# Reading a nanobody interface with aspartyl-tRNA amidotransferase

The starting design was a 126-residue nanobody set against a largely helical surface of a bacterial aspartyl-tRNA amidotransferase, possibly a single domain of that protein. All structures and binding effects described here were computed, not measured.

Target sequence: MDTKTQLNNAMKDALRAKDKVAKRTLMMVRSAIQQAEKDRREELDETAVLAILQKEVKSRKETIAEAKKAGRDDLIADTEAEIAVLKSYLPEAMSAEDLRALAEEVIAEMGANSLADMGKVMKALIPRVAGGAPGGEISKVVRELLQS

Starting design: EVQLVESGGGVVQPGGSLRLSCAASGFTFSSYDMYWYRQAAGIERELIASIVSDGMTLYVDSVKGRFTISRDNSENTMYLQMNSLRAEDTGLYYCAKGNFDEPINSNVPPELFFVWGQGTLVTVSS

Modelled complex:
């Protein structure tokens, strides 16, 4: 079952169970998917849906950082609960070692040897990471490997 | 809407210098990796330098030691200082923003992992 279908089913379950945190979180994810599909006039595939989930986690980590500065413990707790919901639809995070090894494998498969190859490496690598790391973390590893 | 506007191109003699600028708007500039590409007539667009959001820089061998990429996050501007210019540096220079965090479908062309400016022309001739 693809992640978009899992999210739709989970939204129905959250409404039925009156789970406020899950409801709000899943409504926001669904809205982000719908907006991206409208903007592109095409359905998002699994890779793109997982990227939305990672982006939503990143946004909430930024909110927690600001909430800590402001001493808003209530906001921290609520936002951590939302992250937990989002992470339940993501695979376990890849270790830095595993991400690097996968990136090295893809770079070798494509015969990539310079920053000029960045786009084609990322196109091949992101689906294989399959939501295990955010795109910014993936691109950092690829850049480091292509510079040597 | 993301906009990238290059400037600073022109005609210069071999051995001369130029400084290119890329004014960025429509996104949180400090959060994104930025790139300079160039395209000579009849040749595919080639990446020449990148600067990570944290300031780390990378260059292709053909420009190392001659070109310096930099960014000013307070002005939403990226720069390319080009020294010791050669005739082979002639071309259209593009600024690009990386889109690697964006929800992009897996079967798109690699170019969609970037947003491009319109380019600024650099001509190196006597």
């Amino acid at each position: 079952m693809d992640t978009k279908t899992q999210l739709n089913n989970a939204m129905k379950d959250a409404l039925r169970a009156k789970d406020k945190v899950a409801k709000r979180t899943l409504m926001m994810v669904r809205s982000a998917i719908q907006q991206a599909e409208k903007d592109r006039r095409e359905e998002l595939d699994e890779t793109a849906v997982l990227a939305i989930l990672q982006k939503e986690v990143k946004s909430r980590k930024e909110t927690i950082a600001e909430a800590k500065k402001a001493g808003r413990d209530d906001l921290i707790a609520d936002t951590e609960a939302e992250i937990a919901v989002l992470k339940s639809y993501l695979p376990e995070a890849m270790s830095a070692e595993d991400l690097r090894a996968l990136a090295e494998e893809v770079i070798a498969e494509m015969g990539a040897n310079s920053l000029a190859d960045m786009g084609k490496v990322m196109k091949a690598l992101i689906p294989r990471v399959a939501g295990g790391a955010p795109g910014g973390e993936i691109s950092k590893v690829v850049r480091e490997l292509l510079q040597s | 809407e993301v906009q990238l506007v290059e400037s600073g191109g022109g005609v210069v003699q071999p051995g001369g210098s130029l400084r290119l600028s890329c004014a960025a708007s429509g996104f949180t500039f400090s959060s994104y990796d930025m790139y300079w590409y160039r395209q000579a007539a009849g040749i595919e667009r080639e990446l020449i330098a990148s600067i990570v959001s944290d300031g780390m820089t990378l260059y292709v061998d053909s420009v190392k030691g001659r070109f310096t990429i930099s960014r000013d996050n307070s002005e939403n501007t990226m720069y390319l200082q080009m020294n010791s210019l050669r005739a082979e540096d002639t071309g259209l220079y593009y600024c690009a923003k990386g889109n690697f965090d964006e929800p992009i479908n897996s079967n798109v062309p690699p170019e969609l992992f970037f947003v491009w400016g319109q380019g600024t022309l650099v001509t190196v001739s006597s």

Numbering runs sequentially along each chain and follows no antibody scheme.

The binder's third complementarity-determining loop, CDR3, made most of the contacts. Its Phe100 lay against target Met118 and Met122, its Asp101 and Glu102 paired with target Lys58 and Lys55, and its Asn105 and Ser106 hydrogen-bonded to the target loop running from Glu42 to Asp45. From CDR1, Asp33 and Tyr35 engaged target Arg143. Each design below was made from the current lead, the best design up to that point, and compared with it.

## 1. Phe100→Ile

Phe100 in CDR3 rested against target Met118, Met122, Gly135 and Ser139. Replacing it with isoleucine gave a far worse predicted binder. No reliable pose emerged, but a shorter, branched side chain probably could not cover the surface that the flat ring had spanned.

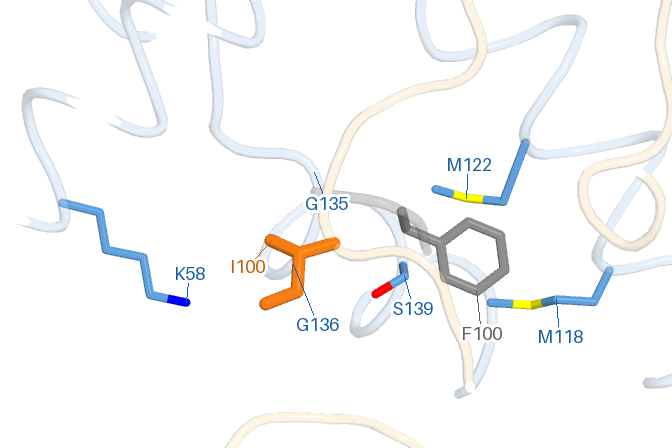
Phe100→Ile is overlaid on the earlier pose, with the old side chain gray, the new one orange, and target residues including Met118, Met122 and Ser139 blue. Here and below, any dashes link polar atoms that lie close in one sampled model; the text follows the consensus of the predictions, so the two can differ.

## 2. Asp33→Ser, Tyr59→Phe, Ile104→Thr and Asn105→Lys

Asp33 formed a salt bridge with target Arg143, and Asn105 hydrogen-bonded to target Glu42 and the backbone of Glu43 and Asp45. Ile104 only grazed the target, and Tyr59 had no lasting contact. In this binder, the four mutations sharply reduced predicted binding. The complex could not be modelled with confidence. Lost polar contacts at positions 33 and 105 were plausible causes, though no mutation could be singled out.

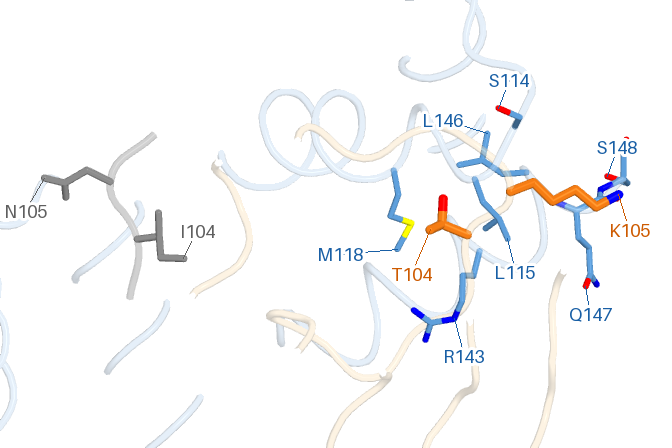
Asn105→Lys and Ile104→Thr are overlaid on the earlier pose, with target Leu115, Met118 and Arg143 among the residues drawn.

## 3. Asp33→Gln

Here Asp33, the CDR1 partner of target Arg143, was changed alone. With glutamine in place, the modelled binder appeared to fall far short of the current lead. Its placement was uncertain. Glutamine is longer and uncharged, so either size or charge may have made it a poor neighbor for the arginine.

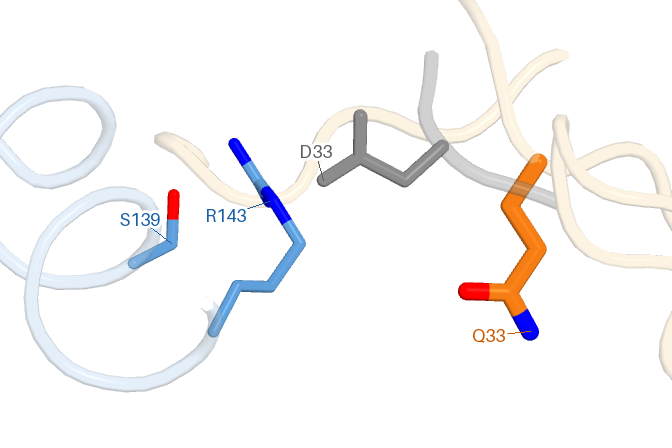
Asp33→Gln is shown with target Ser139 and Arg143.

## 4. Val52→Ser

Val52 in CDR2 made only glancing contact with target Arg143. In simulations of the complex, the serine variant was predicted to bind more favorably than the current lead, and it took the lead's place. Ser52 touched Arg143 just as lightly, so the contacts did not explain the gain. Less bulk beside the arginine may have helped.

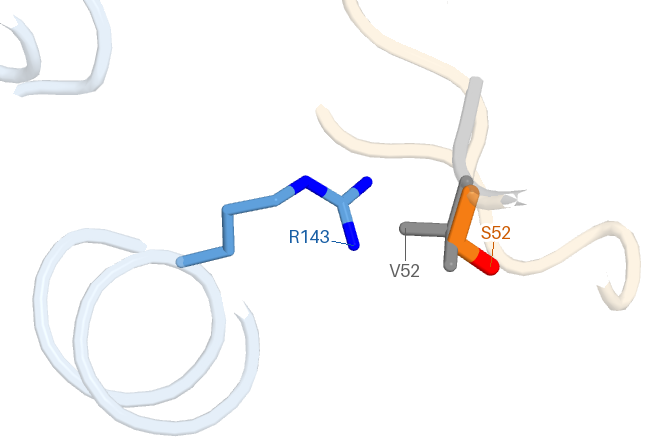
Val52→Ser is shown beside target Arg143.

## 5. Tyr59→Phe, Phe100→Gly, Asp101→Glu and Asn105→Gly

Tyr59 brushed target Leu115, Phe100 covered the target's methionine patch, and Asn105 held its Glu42 loop. Asp101 paired with target Lys58 and hydrogen-bonded to the backbone of target Gly135 and Gly136. Against the current lead, this combination was predicted to lose heavily. It gave no dependable pose. The two glycines probably removed contacts and loosened CDR3, but their share of the loss could not be isolated.

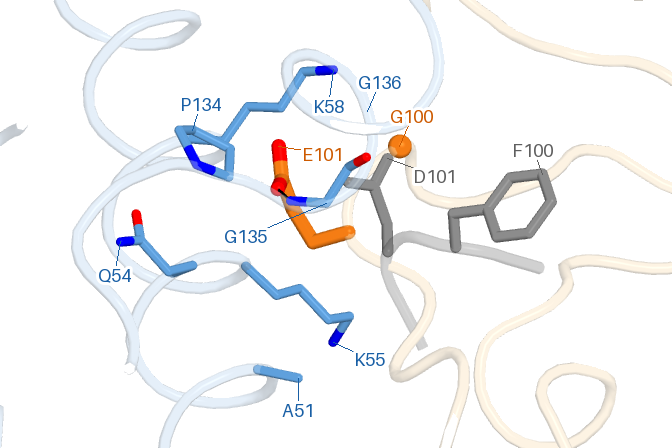
Asp101→Glu and Phe100→Gly are shown with target residues including Lys55, Lys58, Gly135 and Gly136.

## 6. Pro103→Val

Pro103 in CDR3 sat against target Ala48 and Ile52, and its backbone hydrogen-bonded to target Arg40. Binding was computed for the valine mutation, which hurt it badly. The binder's position was left unresolved. Proline restricts the backbone, so its ring may have shaped the loop as well as fitting this small hydrophobic patch.

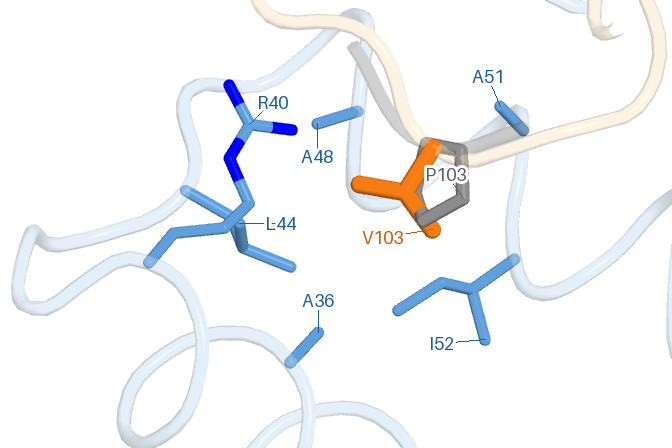
Pro103→Val is shown with target residues including Arg40, Ala48 and Ile52.

## 7. Asn105→His

Asn105 hydrogen-bonded to target Glu42 and the backbone of Glu43 and Asp45, while lying against Leu44 and Asp45. Histidine there made a worse predicted binder. It still touched the target loop but kept only the bond to Glu43, and binder Ser50 lost a hydrogen bond to target Arg143. The ring probably could not reproduce the amide's arrangement of donor and acceptor.

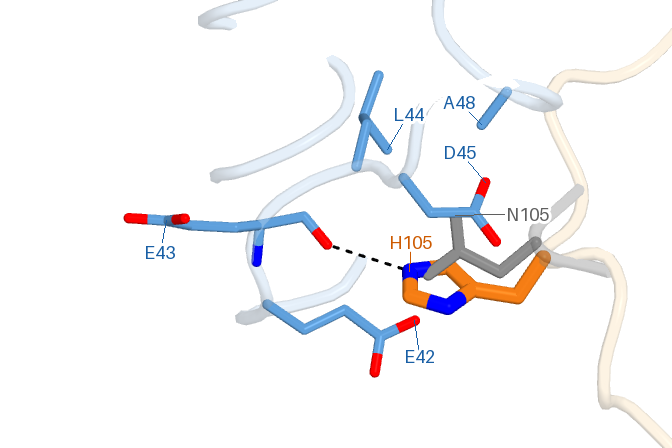
Asn105→His is shown with target Glu42, Glu43, Leu44, Asp45 and Ala48.

## 8. Leu58→Ser

Leu58 in CDR2 leaned on target Arg143 and Gln147. In this binder, serine left predicted binding about the same and was not kept. Ser58 retained both neighbors, touched target Leu115 and hydrogen-bonded to Gln147, while binder Ser50 lost its bond to Arg143. The gains and losses may have cancelled.

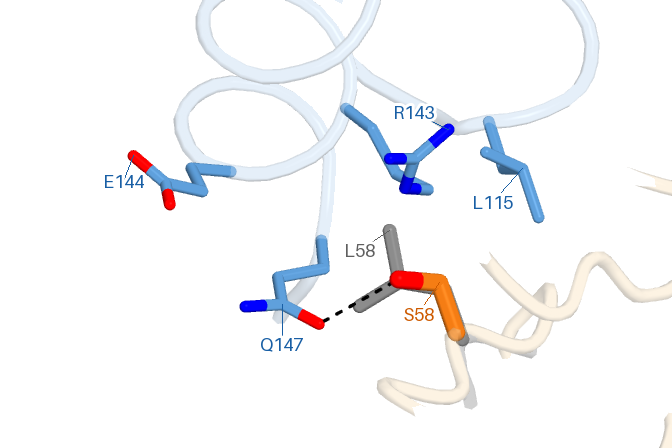
Leu58→Ser is shown with target Leu115, Arg143, Glu144 and Gln147.

## 9. Ser52→Gly, Ile104→Leu, Val108→Trp and Leu112→Asp

Ser52 and Ile104 only skimmed the target, Val108 made a backbone hydrogen bond to target Lys123, and Leu112 had no consistent partner. With all four mutations in place, the modelled binder appeared to outbind the current lead, and all four were carried forward.

Trp108 kept the backbone bond, lay against target Arg40 and Glu42, and hydrogen-bonded to Glu42. Asp112 formed a salt bridge with Arg40, while Gly52 and Leu104 remained marginal. Elsewhere, the backbones of binder Ser106 and Asn107 bonded to target Lys123, and binder Phe113 reached target Met122. An indole offers both a broad face and a hydrogen-bond donor, and a carboxylate complements arginine. The new hold on Arg40 and Glu42 was therefore a plausible explanation, although the gain belonged to the set as a whole.

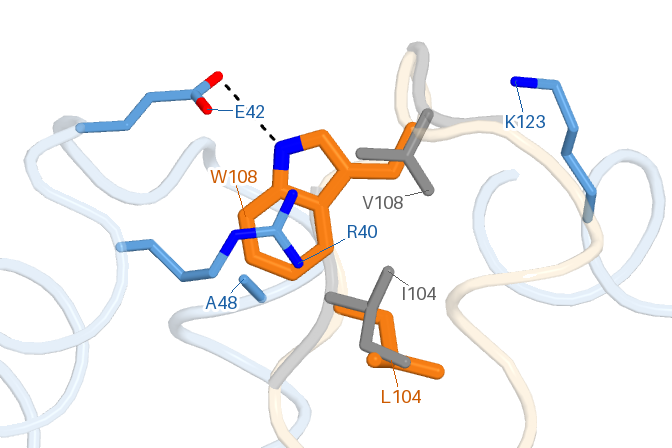
Val108→Trp and Ile104→Leu are shown with target Arg40, Glu42, Ala48 and Lys123.

## 10. Ile51→Gln

Ile51 in CDR2 scarcely reached target Arg143. In simulations, the glutamine variant was predicted to bind about as favorably as the current lead, which was retained. Gln51 was equally peripheral, which probably explained the tolerance. Binder Leu47 gained contact with target Met118, while binder Met56 stopped packing against Arg143.

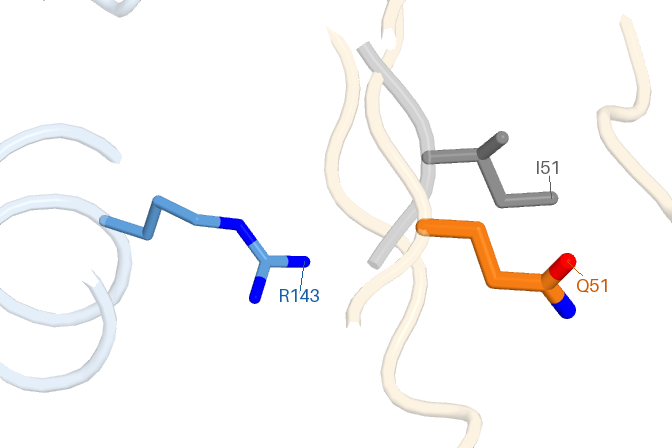
Ile51→Gln is shown with target Arg143.

## 11. Ser50→Arg

Ser50 in CDR2 touched target Leu115 and hydrogen-bonded to target Arg143. Against the current lead, the arginine variant was expected to lose by a wide margin. No trustworthy pose was obtained. A long, positive side chain probably crowded the site and repelled the target's arginine.

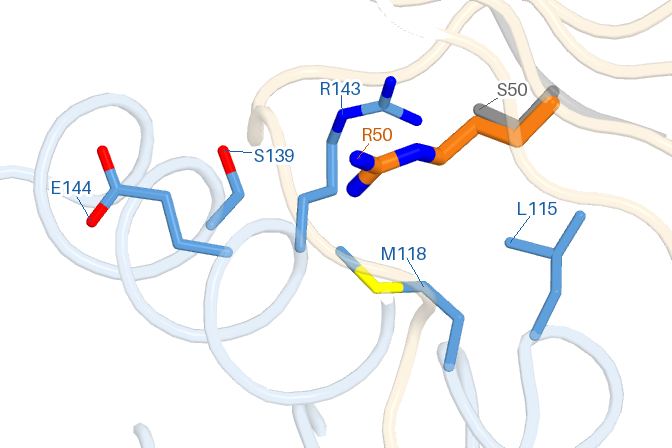
Ser50→Arg is overlaid on the earlier pose, with target residues including Leu115, Met118 and Arg143.

## 12. Pro110→Val

Pro110 in CDR3 lay on a target helix at Gly119, Lys120 and Lys123. Binding was computed for the valine mutation, which helped it, and this design became the current lead. Val110 kept the same neighbors. Binder Leu47 gained contact with target Met118, and binder Phe100 with target Ile126. Meanwhile, binder Ser106 and Asn107 lost their backbone bonds to Lys123, and binder Phe113 left target Met122. Releasing the proline's constraint may have let the loop settle into better packing.

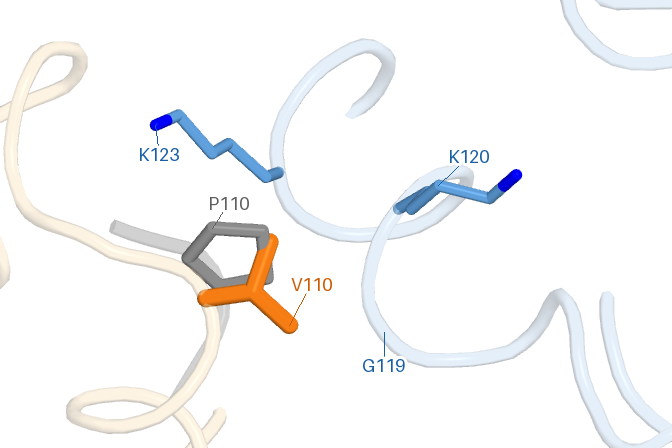
Pro110→Val is shown with target Gly119, Lys120 and Lys123.

## 13. Pro103→Thr

Pro103 still rested on target Ala48 and Ile52. Threonine in its place gave a far worse predicted binder. Thr103 kept both contacts and added target Leu44, so lost contacts were not the explanation. As with valine at this position, losing the ring's control of the backbone was a likelier cause.

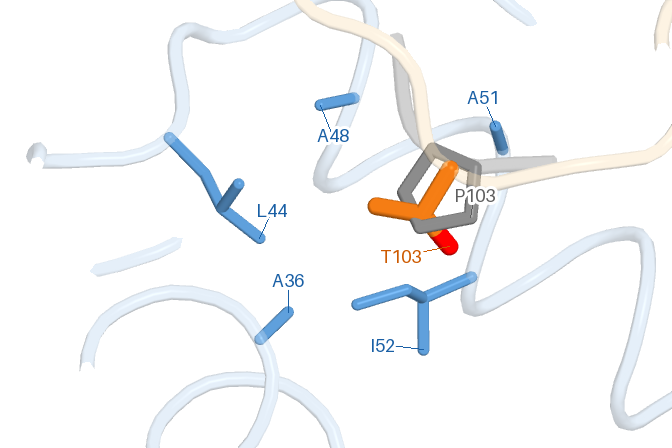
Pro103→Thr is shown with target residues including Leu44, Ala48 and Ile52.

## 14. Tyr35→His, Met56→Phe, Asp101→Gln and Phe113→Asn

Tyr35 now only grazed target Met118 and Arg143. Met56 lay against target Arg143 and Glu144, with a backbone bond to the arginine. Asp101 held target Lys58, Gly135 and Gly136, and Phe113 covered target Lys123 and Ile126. In this binder, the four mutations greatly reduced predicted binding. No convincing complex emerged. Neutralizing Asp101 and removing the Phe113 ring could both have contributed, but their effects were not separated.

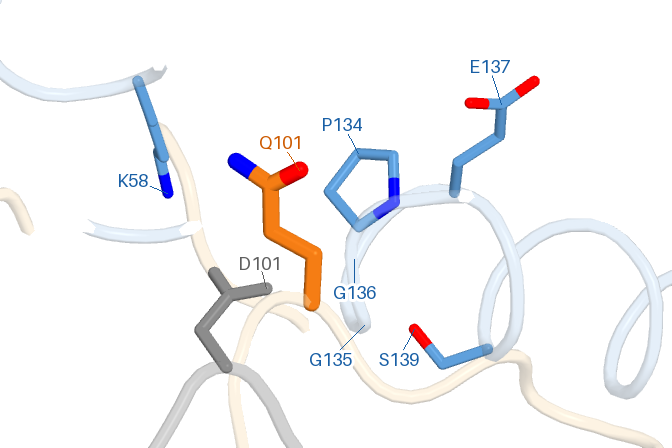
Asp101→Gln is overlaid on the earlier pose, with target residues including Lys58, Gly135 and Gly136.

## 15. Val110→Leu

Val110 contacted target Gly119, Lys120 and Lys123. With leucine in place, the modelled binder appeared to roughly match the current lead, so valine stayed. Leu110 kept Gly119 and Lys120 but lost Lys123, suggesting that this site had room for either aliphatic side chain.

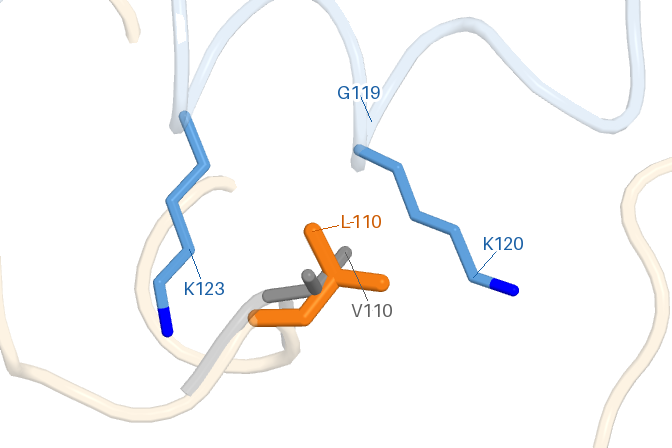
Val110→Leu is shown with target Gly119, Lys120 and Lys123.

## 16. Pro103→Met

Pro103, seated on target Ala48 and Ile52, was exchanged for a long, flexible side chain. In simulations, the methionine variant was predicted to bind far less favorably than the current lead. Met103 only brushed target Ala48 and Ala51. Binder Glu102 gained packing against target Lys55, and binder Phe113 shifted from target Ile126 to Met122. Hydrophobicity alone apparently could not replace proline's compact, rigid shape.

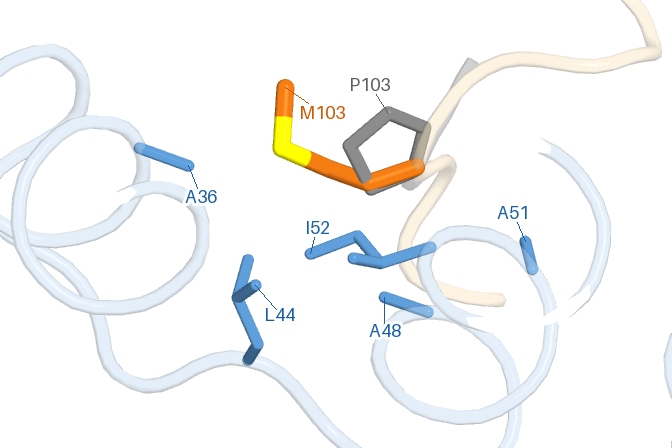
Pro103→Met is shown with target residues including Ala48, Ala51 and Ile52.

## 17. Asn105→Tyr

Asn105 still hydrogen-bonded to target Glu42, Glu43 and Asp45. Against the current lead, tyrosine was predicted to lose badly. Tyr105 pressed against target Arg40, Glu42 and Leu44 but kept only the bond to the Glu43 backbone. Binder Ser106 lost its backbone bond to Asp45 and its contact with target Pro127, and binder Trp108 lost its bond to Glu42. The bulky ring probably disrupted the surrounding polar network, and contacts gained elsewhere did not compensate.

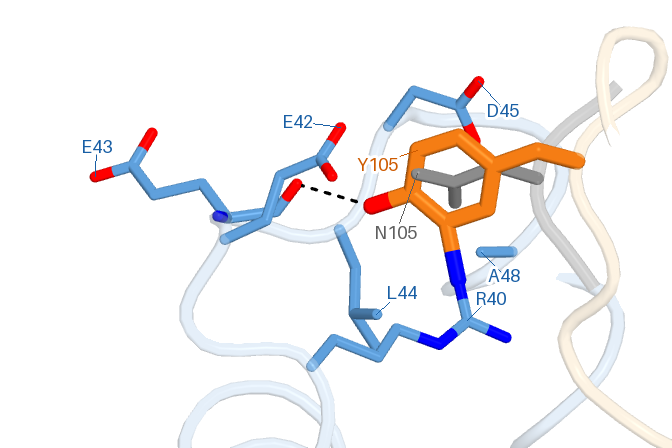
Asn105→Tyr is shown with target residues including Arg40, Glu42, Glu43, Leu44 and Asp45.

## 18. Leu58→Ile

Leu58 now touched target Leu115, Arg143 and Gln147. Binding was computed for isoleucine, which neither clearly helped nor hurt, so leucine remained. Ile58 kept the same neighbors, as might be expected of an isomer. Binder Asp33 regained a salt bridge with Arg143 that the current lead lacked, without evident benefit.

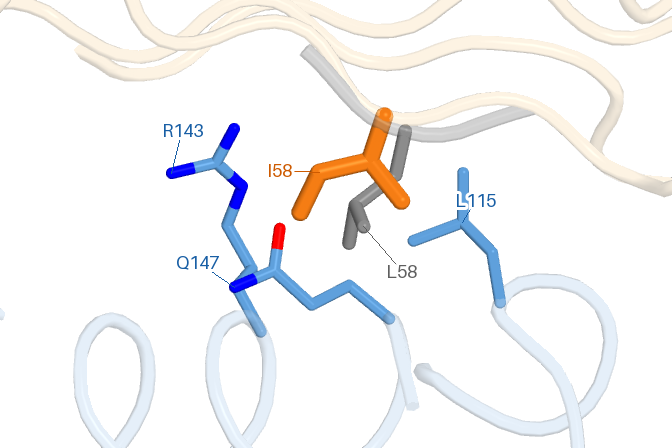
Leu58→Ile is shown with target Leu115, Arg143 and Gln147.

## The best design

Design 12 was the best overall, with a confidently modelled interface and far better predicted binding than the start. Relative to the start, it carried Val52→Gly, Ile104→Leu, Val108→Trp, Pro110→Val and Leu112→Asp.

Final sequence: EVQLVESGGGVVQPGGSLRLSCAASGFTFSSYDMYWYRQAAGIERELIASIGSDGMTLYVDSVKGRFTISRDNSENTMYLQMNSLRAEDTGLYYCAKGNFDEPLNSNWPVEDFFVWGQGTLVTVSS

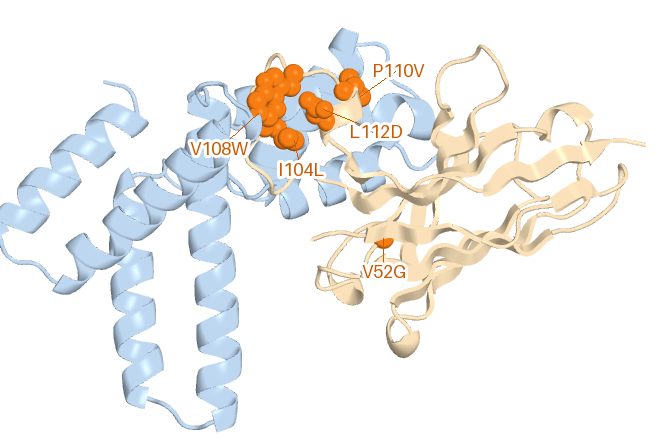
The whole final complex is shown with the target pale blue, the binder pale orange, and side chains that differ from the start as orange spheres.

## What this target wants from a binder

The predictions favored a closely fitted CDR3. That meant aromatic Phe100 on target Met118 and Met122, rigid Pro103 on target Ala48 and Ile52, and the small amide of Asn105 against the target's Glu42 loop. Acidic Asp101 and Glu102 complemented target Lys58 and Lys55, although neither was mutated alone.

Further along CDR3, the predictions preferred valine or leucine to proline at position 110. They also favored a combination that placed Trp108 and Asp112 against target Arg40. Around target Arg143, they favored short side chains: aspartate at binder position 33, serine at 50, and serine or, within that same combination, glycine at 52. Binder positions 51 and 58 tolerated the mutations tried.

On this evidence, the changes to avoid were trading Asp33 for a longer neutral residue, placing a bulky positive side chain at position 50, removing the ring of Phe100 or Pro103, and putting a larger side chain at position 105.